# A nanobody against a Parcubacteria nucleotidyltransferase domain protein

The surface this nanobody covers is mostly helical, with exposed hydrophobic side chains among charged ones and loops at its edges. It belongs to a polymerase beta nucleotidyltransferase domain-containing protein from the Parcubacteria group. Every structure and binding effect described here is computed, and none is measured.

Target sequence: MVDIKNVKPQIEKLAKRYNLALLVLFGSQATGLTHKESDVDVAYYSHGKLDFNHEILLNADLTGIFRNDKVSLINLKTASPLIAKEIVSKGVVLHTDDNFLFSQLYARVLRMYEEASPIFELRRQYLDYKIAKYRHV

Starting nanobody: EVQLVESGGGLVQTGDSLRLSCAASGSDFSDYAMAWFRQAPGKQRELVARVSSNGYPGYADFAKVRFTISRDTAKQTVYLQMSSLRPEDTAVYYCAVYVNGESYWGQGTQVTVSS

The predicted pose of the binder on its target:
Amino acid sequence: MVDIKNVKPQIEKLAKRYNLALLVLFGSQATGLTHKESDVDVAYYSHGKLDFNHEILLNADLTGIFRNDKVSLINLKTASPLIAKEIVSKGVVLHTDDNFLFSQLYARVLRMYEEASPIFELRRQYLDYKIAKYRHV
Amino acid sequence: EVQLVESGGGLVQTGDSLRLSCAASGSDFSDYAMAWFRQAPGKQRELVARVSSNGYPGYADFAKVRFTISRDTAKQTVYLQMSSLRPEDTAVYYCAVYVNGESYWGQGTQVTVSS
């Protein structure tokens, strides 16, 4: 289990080094449903671009901070609407520049999720149609 | 300005060892993670090893047993100790750091492993 109080000073320095607007712990470490050797799942939102090579270095510093070689990173700018909604809804905030920025991101993630929901509704309607069809055929 | 200079490459035989060095200048890098990457001809650049600002190492699977990354913060230098070298380790090796939204790379050092 990540000890958030213990790592907070290091997380704040890291956020400045990598120009991060938001850093969120999610998954089993955030819910407390950890097993031995559980991964540390972390989502980030950067002010600038953070390409694949930059993510590797951010990962390296996070593994040092958490003392855990299994750190997974998710970029909130490119995460799917479903994953992004889970992260902002159920995650534990490690760092944010301000609550207004987090509120704006949260609203954007919810809007993206809602825009995808007609696809989910069409799939549900299709399943209902198939079930009803089998009842009479 | 940030500069990274790799050295220590060369032509060696299968089974040999090499130690690569990356000298960093132009800033204080004590608070930054650093990494070694490699690129073989016609292939994409790939991670070899990385070291956190506080010295915590990590390795690609092919490197876990045979390579060791370390750093000397006072000298602003990162090392890659390579042992049991194989022909497939032939590549240009680059060190890298990410500072204030930008990645910095050295010009690379060639490692060639003959059979």

Numbering runs sequentially along each chain and follows no antibody scheme. The nanobody lies along a target helix from N53 to G64, reaching R17 and Y18 on another helix and the loop at R67 to D69. Each mutant is made from, and compared with, the best design so far, called the baseline.

## 1. G101->Q

Binder G101, in CDR3, only grazes target H54. With glutamine here, the mutant is a better predicted binder and becomes the baseline. Q101 rests against target N19, so the gain probably comes from a polar side chain reaching a loop that glycine cannot.

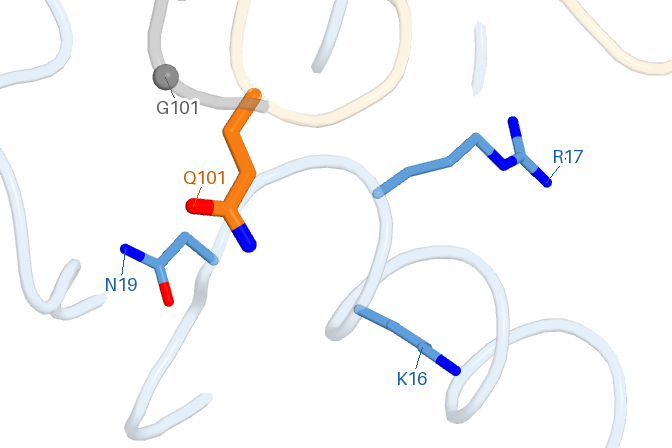
G101->Q near target K16, R17 and N19, with the old side chain gray, the new one orange and target residues blue. Only one of the repeated predictions is pictured each time, with dashes for its possible hydrogen bonds; the text goes by what most predictions agree on, which may be fewer bonds.

## 2. A33->G and Q101->G

In CDR1, binder A33 makes a backbone hydrogen bond to target D61, while binder Q101 lies against target N19. This mutant is a much poorer predicted binder, with no reliable placement on the target. Since it amounts to the starting design plus A33->G, suspicion falls on that replacement. Glycine keeps the backbone groups but may leave them too mobile.

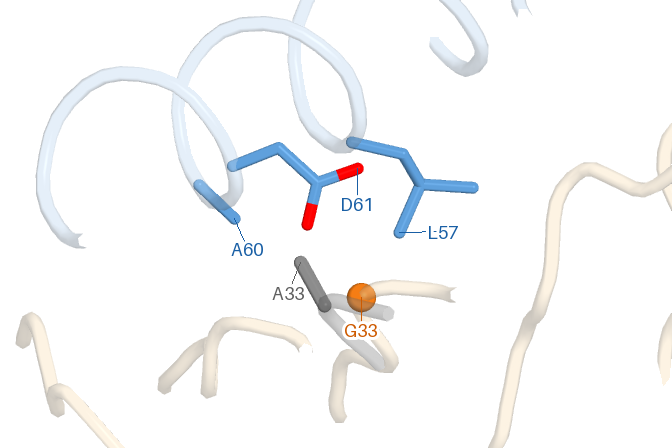
A33->G beside target L57, A60 and D61.

## 3. D31->E and Y98->D

Binder D31, in CDR1, forms a salt bridge with target K13 and a backbone hydrogen bond to R17. Binder Y98, in CDR3, lies against target R17, Y18, L50, H54 and L57. Predicted binding is about unchanged, and the baseline stays.

The longer E31 adds a salt bridge to target R17. D98 hydrogen bonds to target H54, but leaves Y18 and L50 and brings its charge near target D51. Binder A33 also loses its bond to target D61. Gains and losses may simply cancel.

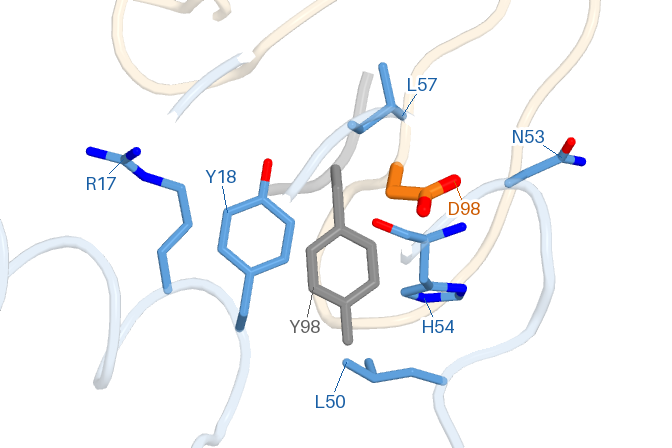
Y98->D among target R17, Y18, L50, N53, H54 and L57.

## 4. S52->Q and S103->N

Binder S52, in CDR2, brushes target A60, T63 and G64, and binder S103, in CDR3, hydrogen bonds to target H54. The pair gives a far poorer predicted binder that cannot be placed with confidence. Glutamine may crowd the helix, or asparagine may spoil the bond to H54, but the effects cannot be separated.

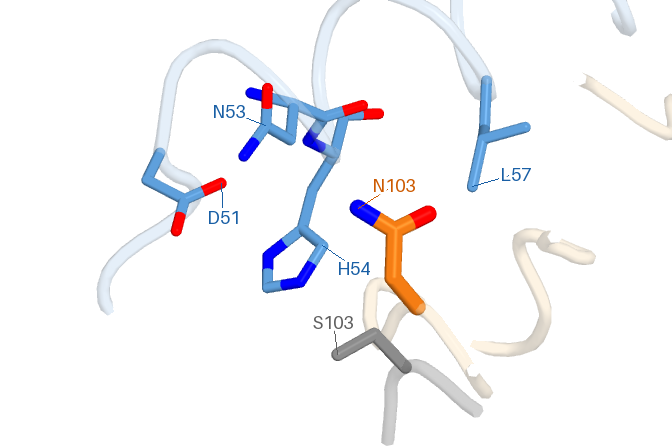
S103->N, laid onto the baseline pose, near target D51, N53, H54 and L57.

## 5. A35->P and Y56->R

Binder A35, in CDR1, makes slight contact with target L57. Binder Y56, in CDR2, covers target T63, G64, R67 and D69. The result is a much poorer predicted binder, without a dependable pose. Proline could disturb the nanobody's strand, while arginine trades a flat ring for a positive charge near target R67.

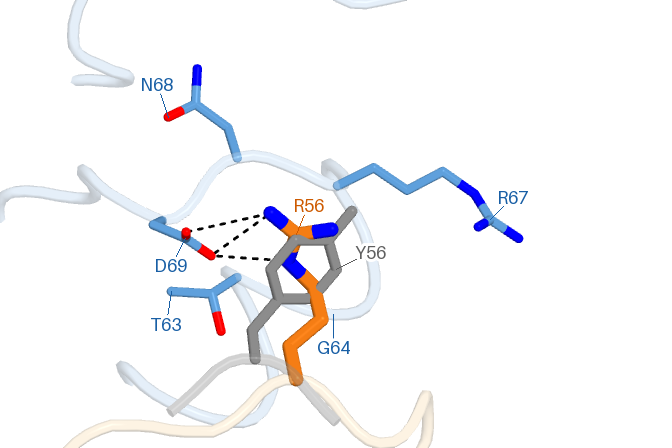
Y56->R beside target T63, G64, R67, N68 and D69.

## 6. Q101->I

Binder Q101 sits against target N19. Isoleucine alone makes this a far poorer predicted binder, and its position on the target becomes uncertain. Even glycine gave a modelled interface, so lost contact is probably not the whole story. A hydrophobic side chain branched next to the backbone may suit neither the CDR3 turn nor its polar surroundings.

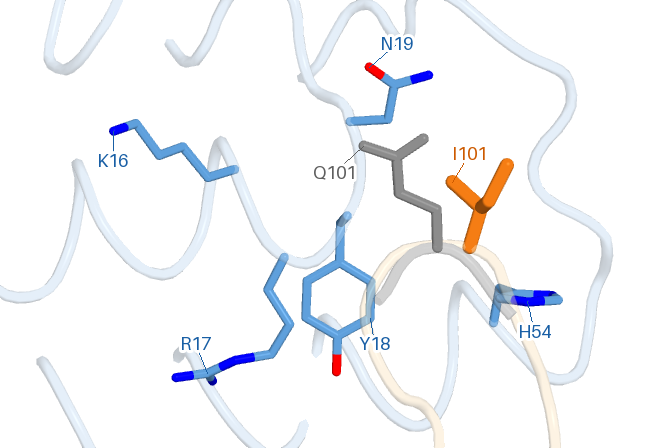
Q101->I near target K16, R17, Y18, N19 and H54.

## 7. D31->Y and Y56->R

Binder D31 pairs with target K13 and bonds through its backbone to R17, while binder Y56 spans target T63, G64, R67 and D69. Here the mutant is a much poorer predicted binder, and no credible complex emerges. Tyrosine at 31 cannot keep the salt bridge. Y56->R has now appeared with different partners and the same outcome, which makes it suspect without isolating it.

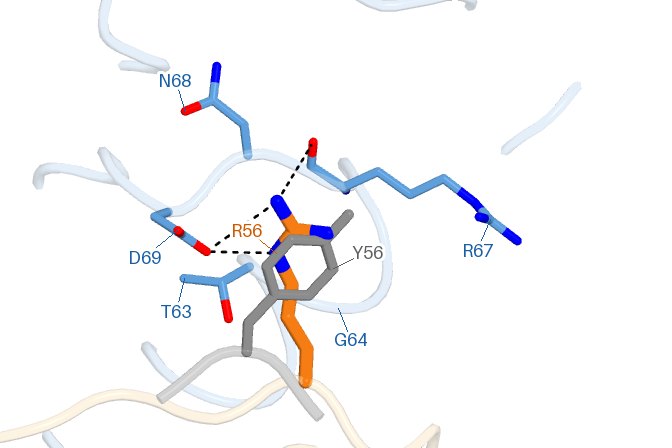
Y56->R with target T63, G64, R67, N68 and D69.

## 8. A33->R and V97->F

Binder A33 bonds through its backbone to target D61, and binder V97, in CDR3, just reaches target L57. Together the replacements yield a far poorer predicted binder with no settled pose. Arginine could in principle pair with D61, but both new side chains are larger, and there may be no room against the helix.

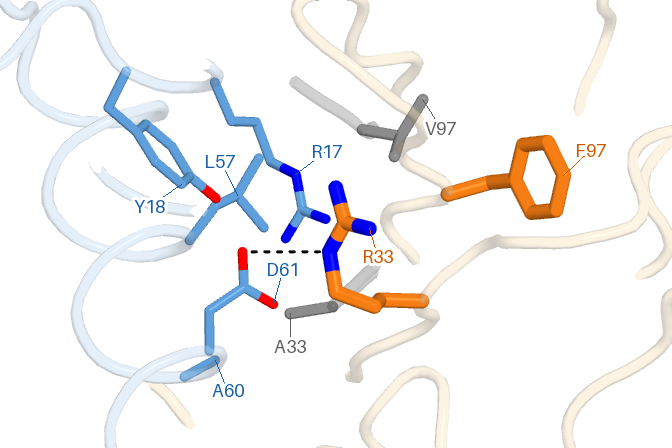
A33->R and V97->F near target R17, Y18, L57, A60 and D61.

## 9. A33->N and S52->W

Binder A33 holds target D61 through its backbone, and binder S52 skims target A60, T63 and G64. This is a much poorer predicted binder, whose placement is unreliable. Crowding is plausible: target A60 and G64 let the nanobody approach closely, which probably leaves little space for tryptophan. The asparagine could also contribute.

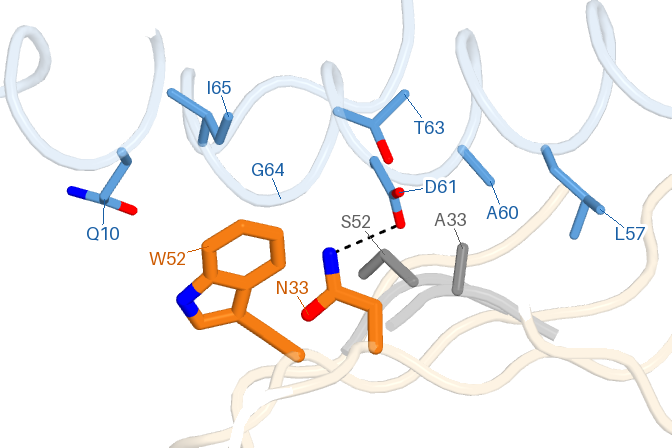
A33->N and S52->W near target L57, A60, D61, T63 and G64.

## 10. Y56->H and Y98->P

Binder Y56 covers target T63, G64, R67 and D69, and binder Y98 covers target R17, Y18, L50, H54 and L57. Replacing both produces a far poorer predicted binder, lacking a trustworthy pose. Both side chains shrink, and proline also removes a backbone NH and constrains CDR3. Either change could be responsible.

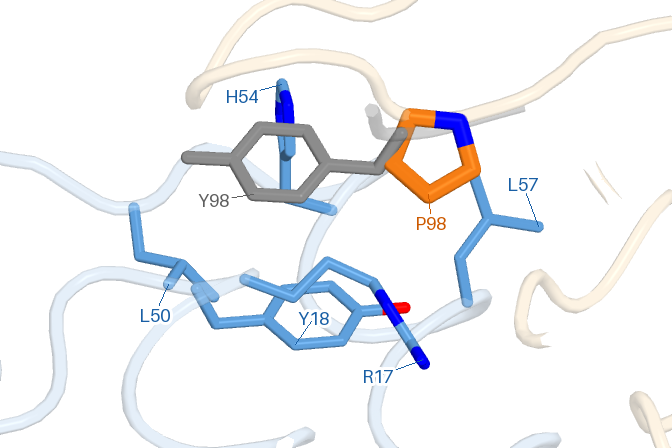
Y98->P among target R17, Y18, L50, H54 and L57.

## 11. Y98->H and N100->S

Binder Y98 contacts target R17, Y18, L50, H54 and L57, while binder N100, also in CDR3, has no steady partner. The mutant is a better predicted binder, and both replacements enter the baseline.

H98 stays against target Y18 and L57 and hydrogen bonds with R17 through both its own backbone and the target's. S100 lightly touches R17, and binder Q101 gains a bond to the backbone of target K16, although binder N54 leaves target G64. A smaller, polar ring may let CDR3 settle against this helix end, but the serine could share the credit.

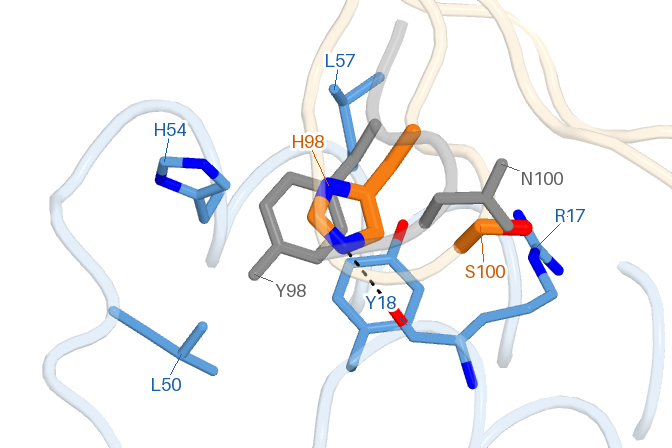
Y98->H and N100->S near target R17, Y18, L50, H54 and L57.

## 12. H98->F and Q101->L

Binder H98 bonds to target R17 and contacts Y18 and L57. Binder Q101 bonds to the backbone of target K16 and R17 and rests on N19. With both replaced, the nanobody is a much poorer predicted binder, and the baseline stands.

F98 shifts to target N53, H54 and L57, while L101 meets Y18 and makes a backbone bond to H54. Their bonds to K16 and R17 are gone. Hydrophobic side chains seem to draw CDR3 off its polar anchor, consistent with Q101->I, though neither replacement is isolated here.

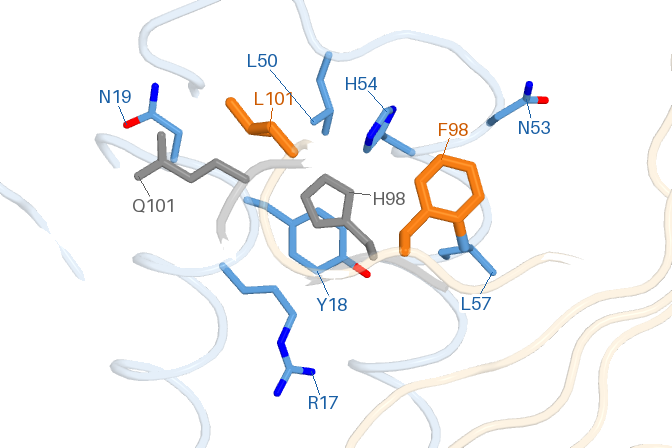
H98->F and Q101->L among target R17, Y18, N19, N53, H54 and L57.

## 13. P57->A and S103->I

Binder P57, in CDR2, makes no lasting target contact, and binder S103 hydrogen bonds to target H54. This combination is a better predicted binder and is carried forward whole.

I103 gives up the hydrogen bond but nestles against target N53, H54 and L57, plausibly burying hydrophobic surface that serine left open. A57 only brushes target D69, yet removing proline may relax CDR2, where binder N54 regains target G64. Either could help, evidently enough to offset the loss of binder H98 and Q101 bonds to the target backbone at R17 and K16, respectively.

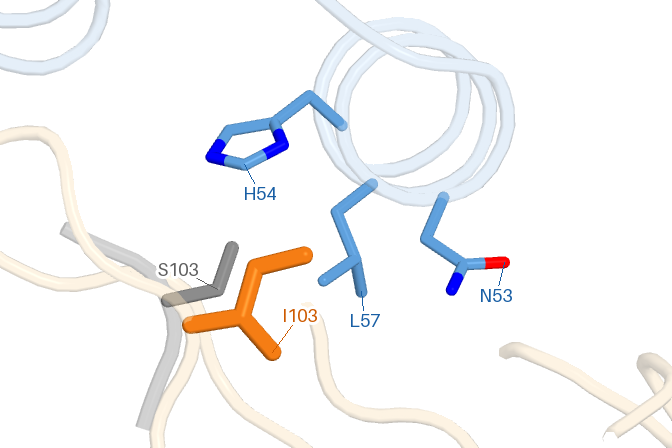
S103->I beside target N53, H54 and L57.

## 14. R50->W and Y56->Q

In CDR2, binder R50 hydrogen bonds to target N59 and contacts A60. Binder Y56 lies along target T63 and R67 to D69, bonding to the backbone of R67. The mutant is a comparable predicted binder, so neither replacement is kept.

W50 covers target A60 and T63, Q56 retains T63 and D69, and binder N54 picks up target R67. Framework F37 and W105 lose target I56 and N53, respectively. Contacts appear to be redistributed without net gain, and a ring at 56 is dispensable in this combination.

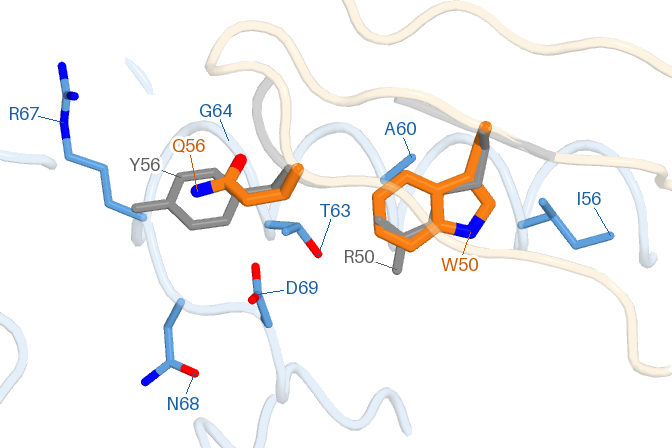
Y56->Q and R50->W near target I56, A60, T63, G64, R67 and D69.

## 15. Y32->F and V97->Y

Binder Y32, in CDR1, leans on target R17, and binder V97 has marginal contact with target L57. These replacements make a poorer predicted binder and are dropped.

F32 reaches target K13, R17 and D61, and Y97 hydrogen bonds to R17, but binder Q101 loses its backbone pairing with R17. That pairing may matter more than the additions, though the contacts alone do not clearly explain the decline.

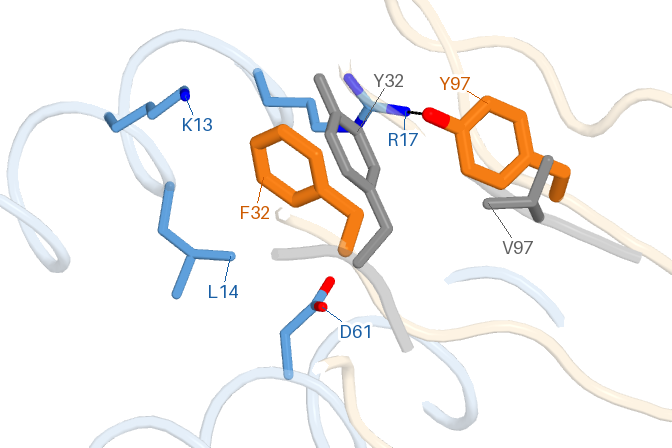
Y32->F and V97->Y near target K13, L14, R17 and D61.

## What this target wants

The best design is mutant 13, which carries P57->A, Y98->H, N100->S, G101->Q and S103->I. It is a far better predicted binder than the start, with a confidently modelled interface.

Final nanobody: EVQLVESGGGLVQTGDSLRLSCAASGSDFSDYAMAWFRQAPGKQRELVARVSSNGYAGYADFAKVRFTISRDTAKQTVYLQMSSLRPEDTAVYYCAVHVSQEIYWGQGTQVTVSS

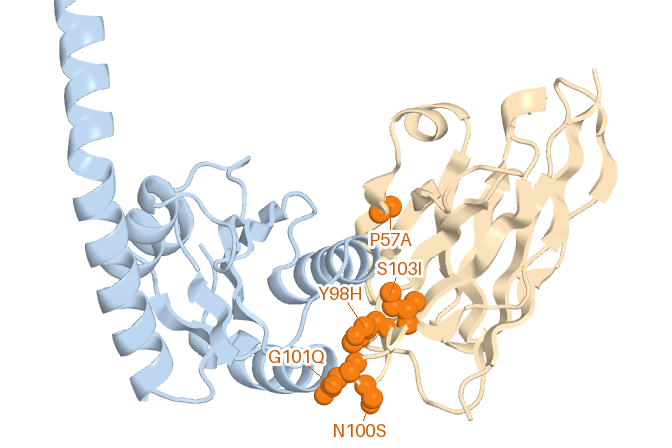
The final complex, with the target pale blue, the binder pale orange and side chains that differ from the start as orange spheres.

The predictions favor polar CDR3 residues at target R17 to N19: histidine at binder 98 and glutamine at 101, both bonding to R17 through their backbones, with binder Y32 alongside. Around target N53, H54, I56 and L57 they favor hydrophobic cover, supplied by binder I103 and framework F37, L47 and W105.

Further along that helix, they favor alanine at binder 33, whose backbone bonds to target D61, and small residues at 35, 52 and 97. Binder R50, N54 and Y56 hold the stretch from target N59 to D69, although tryptophan at 50 with glutamine at 56 does about as well.

The clearest thing to avoid is isoleucine at binder 101, followed by glycine at 33. The predictions also disfavor leucine at 101, arginine at 56, proline at 35 or 98, and added bulk at 33, 52 or 97, though these warnings all rest on paired replacements.